# Replacements in a nanobody against ribosomal protein bS6

The target, small ribosomal subunit protein bS6 from Chloroflexota: MRSYELMMVISPELAEEEVSATVERVQRFISERGGEVTKLDHWGRRRLAYPIKRFTEGHYVLAQFRLDGSAVRELNRSLEVSEPVLRHLVVRTDEDEEE

The starting nanobody (VHH): EVQLVESGGGLVQPGGSLRLSCAASGFTLRRYGISWVRQAPGKGLEWIGRIYRGDYTDYNPSLKSLVTISRDNSKNTLYLQMNSLRAEDTATYYCARGEKPGLADFGLDIEGLAYWGQGTTVTVSS

Predicted complex (target, then binder):
Amino acid sequence: MRSYELMMVISPELAEEEVSATVERVQRFISERGGEVTKLDHWGRRRLAYPIKRFTEGHYVLAQFRLDGSAVRELNRSLEVSEPVLRHLVVRTDEDEEE
Amino acid sequence: EVQLVESGGGLVQPGGSLRLSCAASGFTLRRYGISWVRQAPGKGLEWIGRIYRGDYTDYNPSLKSLVTISRDNSKNTLYLQMNSLRAEDTATYYCARGEKPGLADFGLDIEGLAYWGQGTTVTVSS
């Protein structure tokens, strides 16, 4: 088990309920694989550095969680195909970074 | 005290290459997203790209083929490699850091960049 941080940029076309549903699917993914979400912050709508699918903004949601490394690779794949998620990034946070 | 100091600027011919450096002090570079930003004479700021914790890089799509961001965490130093330089790449180049570590600035424009270097000037001219 390692600690991670995830930032998701979610389509601005989604209503808040749909954003919450998207986040809940991620939380469930993590818990079903023995992990734990330790922090969840909705940052609201923010401007993107460049357009994605012609959107210039998105809903930003930050999560901190613990999960096994192999399950993180699964999470990344799942997020890559999730239509509402415009982009995402997961990084490890619980120790000095490896070279 | 958080400091960022750019270096490596100068005069270069069109088609040339140049590597800029950004020496960081007062914080651990590895833990932060760090951006390169440039400003051509008489123009606004243009975000070039950012390197994040875990060495993930993200680039302005219009510049992606011309630049590479890397870092050497043992030297607490960030680099910008630029290739195939053109006259329109003449600018002052800055490195900049947000207020918070981790992914706080992921995907965002220059909004929230709190600490800036003094800049290093690149002139592309024959």
């Amino acid at each position: 088990m390692r600690s991670y941080e995830l930032m998701m940029v979610i389509s601005p076309e989604l209503a808040e309920e749909e954003v919450s549903a998207t986040v809940e699917r991620v939380q469930r993914f993590i818990s079903e694989r023995g992990g734990e979400v330790t922090k969840l912050d909705h940052w609201g709508r923010r401007r993107l550095a460049y357009p994605i699918k012609r959107f210039t903004e998105g809903h930003y949601v930050l999560a901190q969680f613990r999960l096994d490394g192999s399950a993180v690779r699964e999470l990344n794949r799942s997020l890559e195909v999730s239509e509402p998620v415009l982009r995402h990034l997961v990084v490890r946070t619980d120790e000095d970074e490896e070279e | 005290e958080v400091q960022l100091v750019e270096s490596g600027g100068g005069l270069v011919q069109p088609g040339g290459s140049l590597r800029l450096s950004c020496a960081a002090s007062g914080f651990t570079l590895r833990r932060y997203g760090i951006s390169w930003v440039r400003q051509a004479p008489g123009k606004g700021l243009e975000w070039i790209g950012r390197i994040y914790r875990g060495d993930y890089t993200d680039y302005n799509p219009s510049l992606k083929s011309l630049v590479t961001i890397s870092r050497d965490n043992s030297k607490n130093t960030l680099y910008l490699q630029m290739n195939s330089l053109r006259a329109e790449d003449t600018a002052t180049y800055y490195c900049a850091r947000g207020e918070k570590p981790g992914l706080a600035d992921f995907g965002l424009d220059i909004e929230g960049l709190a600490y800036w270097g003094q800049g290093t000037t690149v002139t592309v001219s024959s």

The site consists mainly of target strands, which present hydrophobic side chains such as Met7, Val9, Leu89 and Val91 along with the charged Glu5, Arg46, Arg47 and Arg87. A target loop adds Leu48, Ala49 and Tyr50, and a helix adds Glu95 and Asp96. The binder meets this surface chiefly through CDR2, CDR3 and its framework residues Trp47 and Pro61. Numbering runs sequentially along each chain and follows no antibody scheme.

All structures and changes in binding described here are predicted, not measured. Each round makes its replacements in the incumbent, the best design so far.

## Round 1: Gly107Leu

What happens when Gly107 in the binder's CDR3 becomes leucine?

Prediction: The variant comes out ahead in the model and becomes the incumbent. Glycine offers only backbone hydrogen bonds, to target Ala49 and Tyr60. Leucine keeps the first and settles against target Tyr50 and Arg87, while binder Asp109 gains a backbone bond to target Arg47. A well-fitting nonpolar side chain seems to outweigh the losses, which include the salt bridge from binder Asp58 to target Arg87.

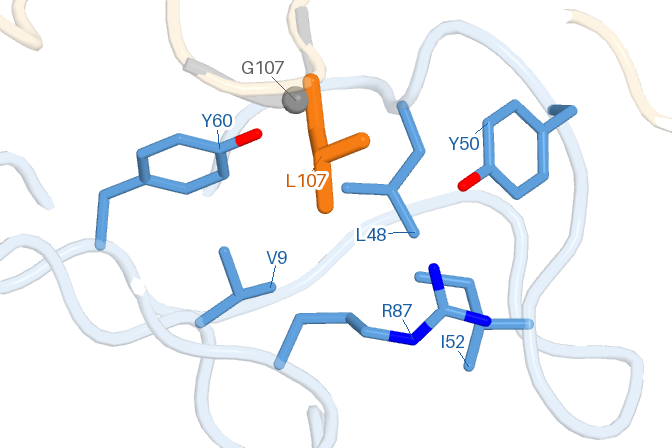
Gly107Leu, with the old residue gray, the new one orange, and target residues including Tyr50, Tyr60 and Arg87 blue. These views use one predicted model apiece and draw its polar contacts as dashes; a bond that most other predictions lack is treated as absent in the text.

## Round 2: Phe106Arg/Asp109Gln

How does CDR3 fare with arginine at 106 and glutamine at 109?

Prediction: It is far less likely to bind, by the model. In the incumbent, Phe106 lies against target Met7, Val9, Arg87, His88 and Leu89, and Asp109 pairs with target Arg47. The variant cannot be placed reliably, so its contacts are unknown. A positive charge would plausibly suit the largely nonpolar patch poorly, but neither replacement is tested alone.

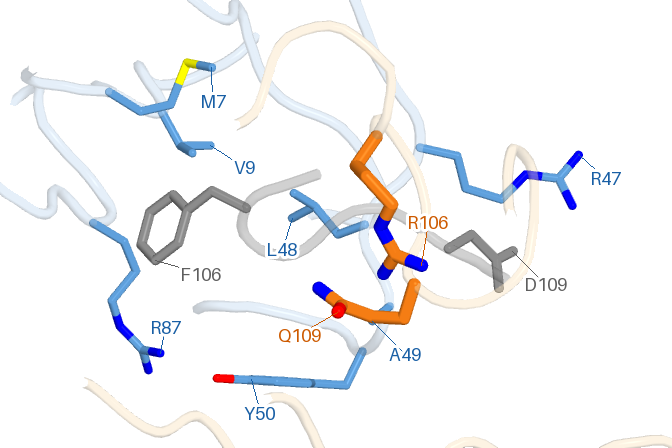
Phe106Arg/Asp109Gln laid onto the incumbent's pose, with target Met7, Val9, Arg47 and Arg87.

## Round 3: Gly102Asp

What does an aspartate do in place of Gly102 in CDR3?

Prediction: Modelled affinity stays about level, and the incumbent stands. Glycine only grazes target Glu5, and aspartate puts a like charge near it. Binder Ala104 loses its contact with target Trp43, while binder Arg53 gains a hydrogen bond to the backbone of target Thr93. These changes may cancel.

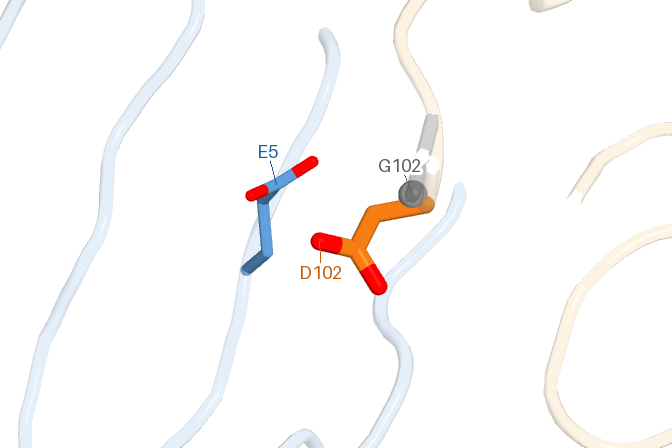
Gly102Asp beside target Glu5.

## Round 4: Arg30His

Does it matter whether CDR1 carries arginine or histidine at 30?

Prediction: Computed binding hardly changes, so Arg30 stays. Arginine forms a salt bridge with target Asp96, whereas histidine finds no lasting partner. That bridge appears to be worth little, as is common for ion pairs open to water.

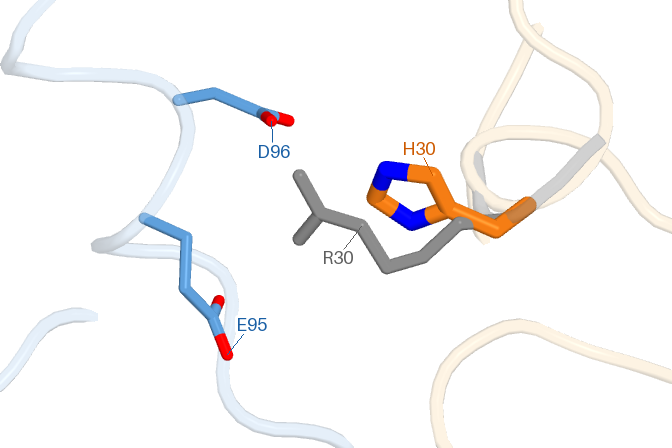
Arg30His with target Glu95 and Asp96.

## Round 5: Asp58Leu/Asp109Phe

What follows when an aspartate in CDR2 and another in CDR3 both turn hydrophobic?

Prediction: The pair is predicted to impair binding severely. Binder Asp58 touches and hydrogen-bonds to target Tyr50, but leucine keeps no stable contact. Phenylalanine at 109 rests on target Arg47 and Ala49, without aspartate's salt bridge and backbone bond to Arg47. Lost polar contacts are a likely cause, though this round cannot divide the cost between the positions.

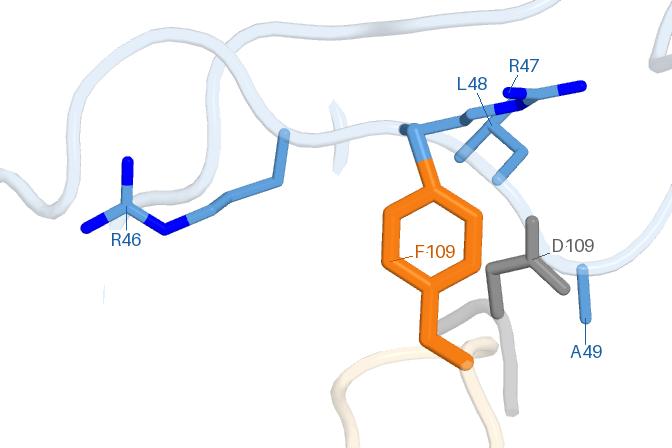
Asp109Phe with target Arg46, Arg47, Leu48 and Ala49.

## Round 6: Tyr52Trp

What is the effect of a larger aromatic ring at 52 in CDR2?

Prediction: Expected affinity decreases sharply. Tyrosine and tryptophan both lean on target Leu89, and binder Asp58 even recovers its salt bridge to target Arg87. The contacts do not explain the drop.

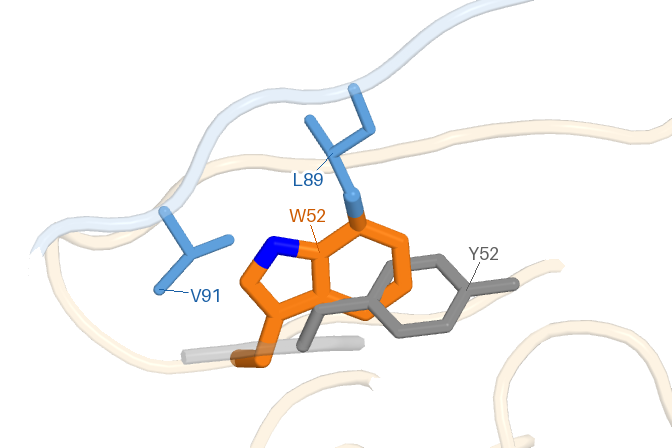
Tyr52Trp with target Leu89 and Val91.

## Round 7: Arg53His/Leu107Val

How does the binder respond to shorter side chains at 53 in CDR2 and 107 in CDR3?

Prediction: It comes out far behind in the model. Arg53 in the incumbent bonds to the backbone of target Arg92, touches Thr93 and pairs with Asp96, while binder Leu107 lies against target Tyr50 and Arg87. No dependable arrangement emerges for the variant. Both new residues may lack the necessary reach, but their effects are not separated here.

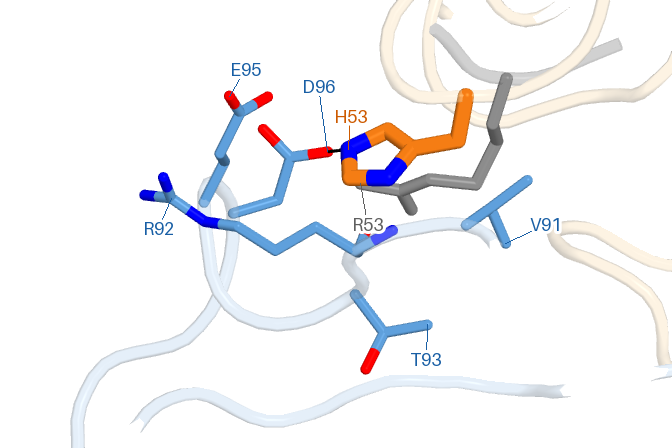
Arg53His with target Val91, Arg92, Thr93 and Asp96.

## Round 8: Leu107Gly/Gly112Asp

Suppose CDR3 returns to glycine at 107 and takes an aspartate at 112. What results?

Prediction: Modelled affinity decreases. Asp112 makes a salt bridge with target Arg46, where glycine has no regular contact, and binder Asp58 pairs again with target Arg87. Gly107, however, gives up leucine's packing on target Tyr50 and Arg87. Read with round 1, this suggests that the packing is worth more than the added ion pairs.

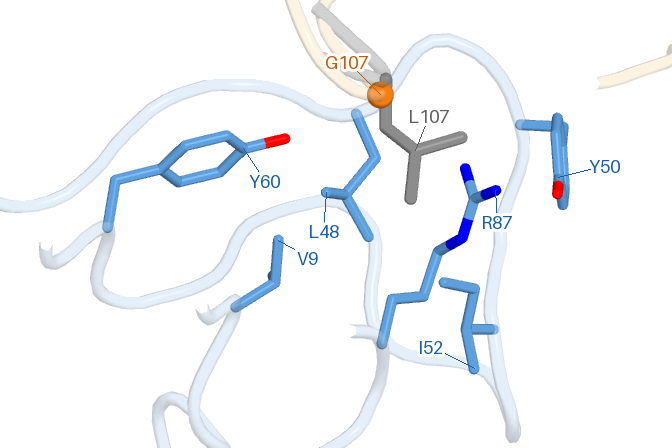
Leu107Gly with target Leu48, Tyr50, Tyr60 and Arg87.

## Round 9: Asp109Leu

What if the only change is leucine for Asp109 in CDR3?

Prediction: The variant is less likely to bind, by the model. Leucine touches target Arg47 and Ala49 but forfeits aspartate's salt bridge and backbone hydrogen bond to Arg47. This flexible nonpolar side chain apparently returns too little for what it removes.

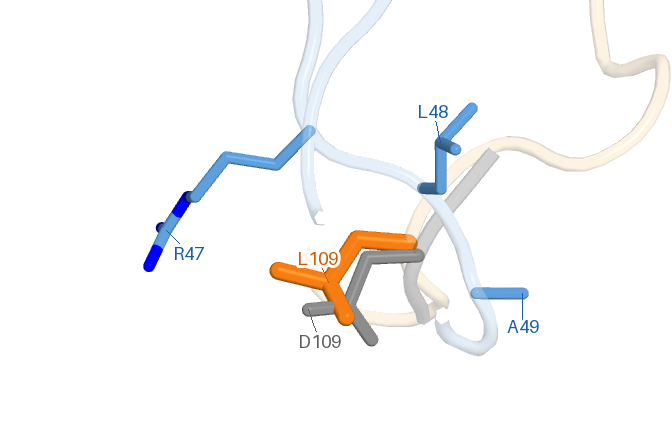
Asp109Leu with target Arg47, Leu48 and Ala49.

## Round 10: Arg53His

How does histidine at binder position 53 fare on its own?

Prediction: It comes out behind in the calculation. Histidine keeps the bond to the backbone of target Arg92 and touches Val91, but loses the contact with Thr93 and the salt bridge to Asp96. A new bridge from binder Arg30 to target Glu95 does not make up the difference. Arginine's length and charge probably suit this acidic end of the site. The setback is smaller than in round 7, which hints that Leu107Val also costs something there.

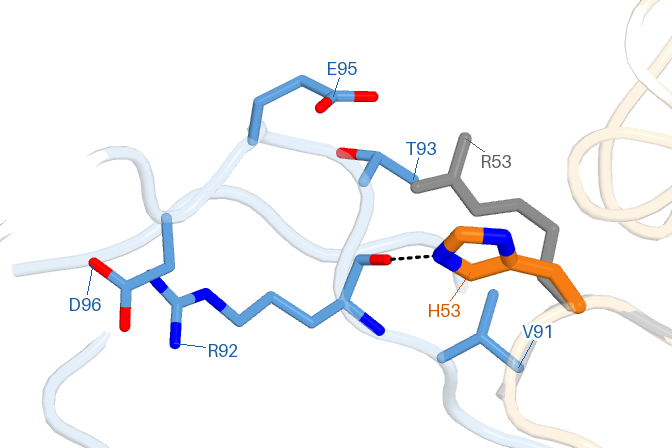
Arg53His alone, with target Val91, Arg92, Thr93, Glu95 and Asp96.

## Round 11: Glu111Asp

What comes of shortening the acidic side chain at 111 in CDR3?

Prediction: The model rates the two about equal, and Glu111 is retained. Glutamate only brushes target Arg47, whereas aspartate forms a salt bridge with it, and binder Arg30 gains another with target Glu95. Here extra ion pairs seem to add little, perhaps because charged groups must shed water to form them.

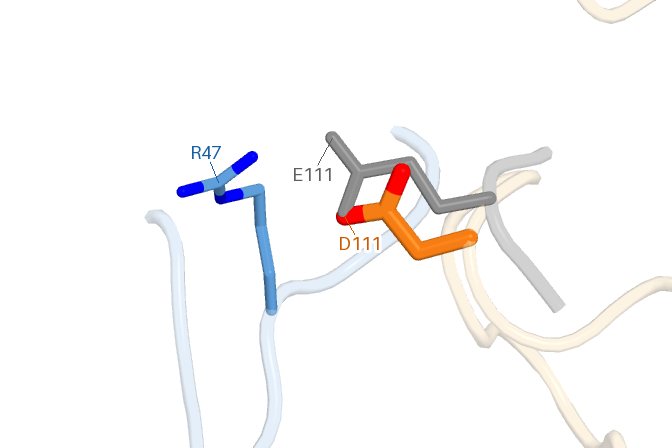
Glu111Asp beside target Arg47.

## Round 12: Tyr56Leu

How does leucine compare with tyrosine at 56 in CDR2?

Prediction: Leucine is predicted to impair binding. Tyrosine spans target Leu89 and Val91, but leucine reaches only Leu89, and binder Arg53 loses its bond to the backbone of target Arg92. The broad ring probably covers this strand better and may steady its CDR2 neighbour.

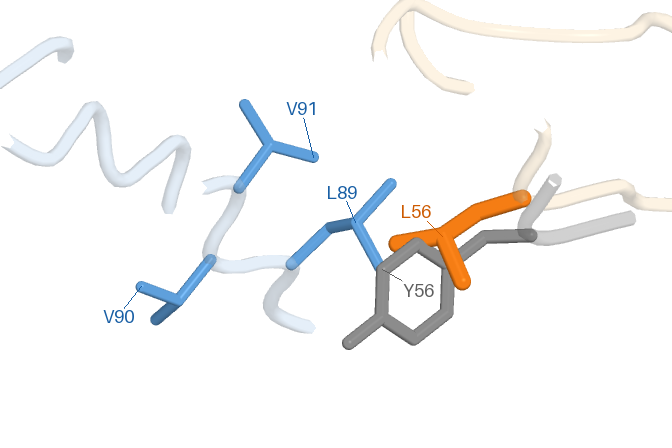
Tyr56Leu with target Leu89, Val90 and Val91.

## Round 13: Asp58Leu

What does leucine at binder position 58 do when Asp109 is left in place?

Prediction: Computed affinity decreases steeply. The hydrogen bond to target Tyr50 disappears and leucine scarcely meets that residue. Binder Arg53 also lets go of the backbone of target Arg92. The tyrosine hydroxyl seems to need a polar partner, and this replacement alone could account for a large loss like that in round 5.

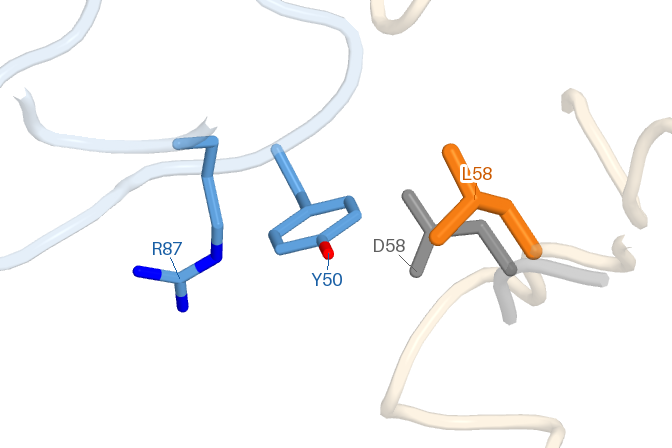
Asp58Leu with target Tyr50 and Arg87.

## Round 14: Asp109Pro/Gly112Ser

What happens with proline at 109 and serine at 112 in CDR3?

Prediction: The pair is predicted to improve binding, and both join Leu107 in the new incumbent. Proline gives up aspartate's salt bridge and backbone bond to target Arg47 and sits against Arg47 and Leu48. Ser112, like glycine, makes no persistent contact, while binder Arg53 gains a bond to the backbone of target Thr93. Both replacements restrict the backbone and might help shape the loop for binding, which leucine at 109 would not do. Neither can be credited alone.

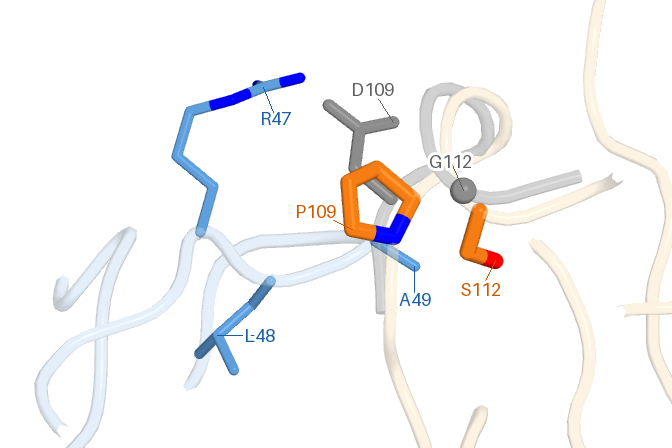
Asp109Pro/Gly112Ser with target Arg47, Leu48 and Ala49.

## Round 15: Leu107Ile/Glu111Asp

How does the new incumbent take two conservative replacements in CDR3?

Prediction: The variant falls far behind in the model. Isoleucine keeps leucine's backbone bonds and its contacts with target Tyr50 and Arg87, and adds Leu48. Either acid at 111 pairs with target Arg47, so the contacts offer no clear cause. Since Glu111Asp is neutral on the earlier incumbent, suspicion falls on isoleucine, whose branch next to the backbone may strain the loop.

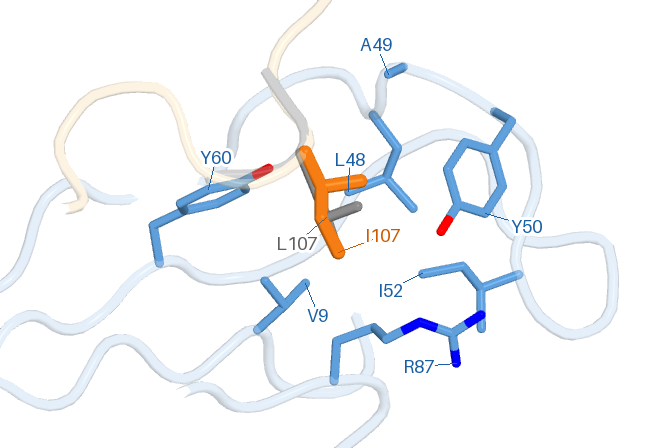
Leu107Ile with target Leu48, Ala49, Tyr50, Tyr60 and Arg87.

## Round 16: Leu107Arg/Leu108Val

What if the adjacent CDR3 leucines become arginine and valine?

Prediction: The model finds binding much less likely. Arg107 keeps the backbone bonds and adds a hydrogen bond to target Tyr50, but brings its charge close to target Arg87. Val108 still touches target Tyr60 but no longer reaches Arg46. Packing is also lost between binder Tyr56 and target Val91, and between binder Asp58 and target Tyr50. Repulsion and a looser fit may both contribute.

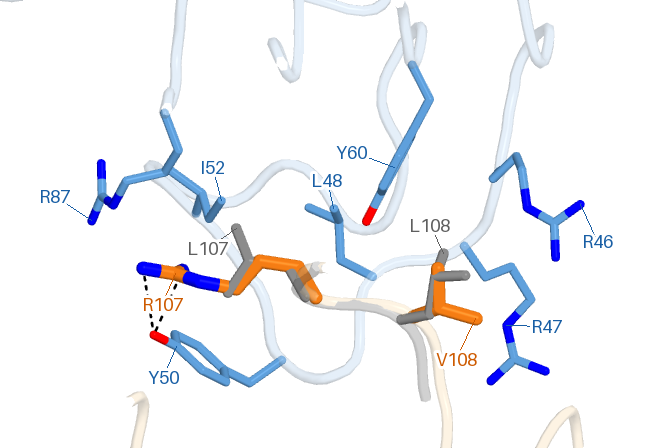
Leu107Arg/Leu108Val with target Arg46, Tyr50, Tyr60 and Arg87.

## Round 17: Arg30His

How does histidine at 30 in CDR1 behave now that CDR3 has changed?

Prediction: Expected affinity is essentially unchanged, and the incumbent keeps arginine. Arg30 lies against target Asp96 and forms a salt bridge with it, while histidine makes only glancing contact. As in round 4, the bridge looks dispensable.

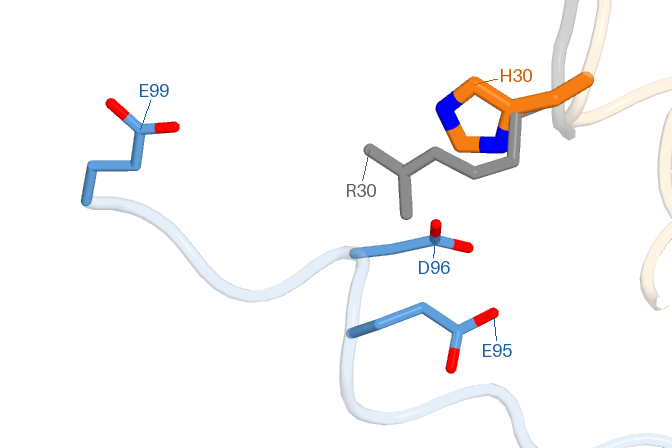
Arg30His with target Glu95, Asp96 and Glu99.

## The final design: Gly107Leu/Asp109Pro/Gly112Ser

The best design carries the replacements from rounds 1 and 14. It comes out far ahead of the start in the prediction, and its interface is modelled with confidence.

Its sequence: EVQLVESGGGLVQPGGSLRLSCAASGFTLRRYGISWVRQAPGKGLEWIGRIYRGDYTDYNPSLKSLVTISRDNSKNTLYLQMNSLRAEDTATYYCARGEKPGLADFLLPIESLAYWGQGTTVTVSS

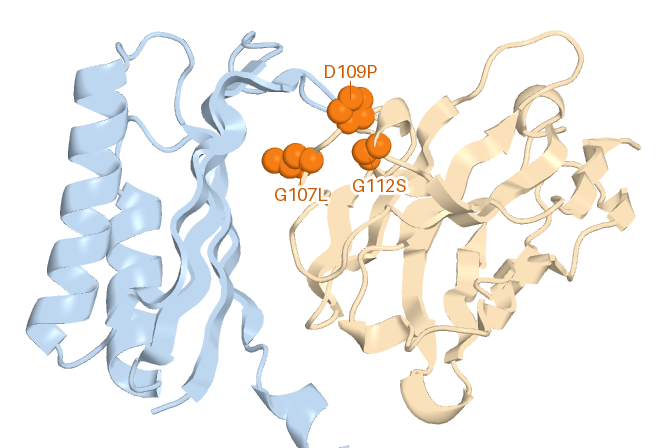
The final complex, with the target pale blue, the binder pale orange, and the side chains from Gly107Leu/Asp109Pro/Gly112Ser as orange spheres.

## What this target wants from a binder

The predictions favor a hydrophobic CDR3. Binder Leu103 and Phe106 cover the strands around target Met7 and Leu89, and binder Leu108 meets target Arg46 and Tyr60. At binder position 107, leucine is preferred, bonding through its backbone to target Ala49 and fitting against Tyr50 and Arg87. Pro109 and Ser112 are favored as a pair in the same loop.

In CDR2, the model prefers tyrosines at 52 and 56 over target Leu89, a long cationic Arg53 reaching target Asp96, and a hydrogen-bond acceptor, Asp58, for target Tyr50. Binder positions 30, 102 and 111 tolerate the single replacements tried.

The predictions argue against tryptophan at binder position 52, histidine at 53, and leucine at 56, 58 or 109. Arginine at 106 or 107 and valine or isoleucine at 107 also look unfavorable, though each appears only in a pair. Overall, a close nonpolar fit and a few well-placed polar contacts seem to do more for predicted binding than additional salt bridges.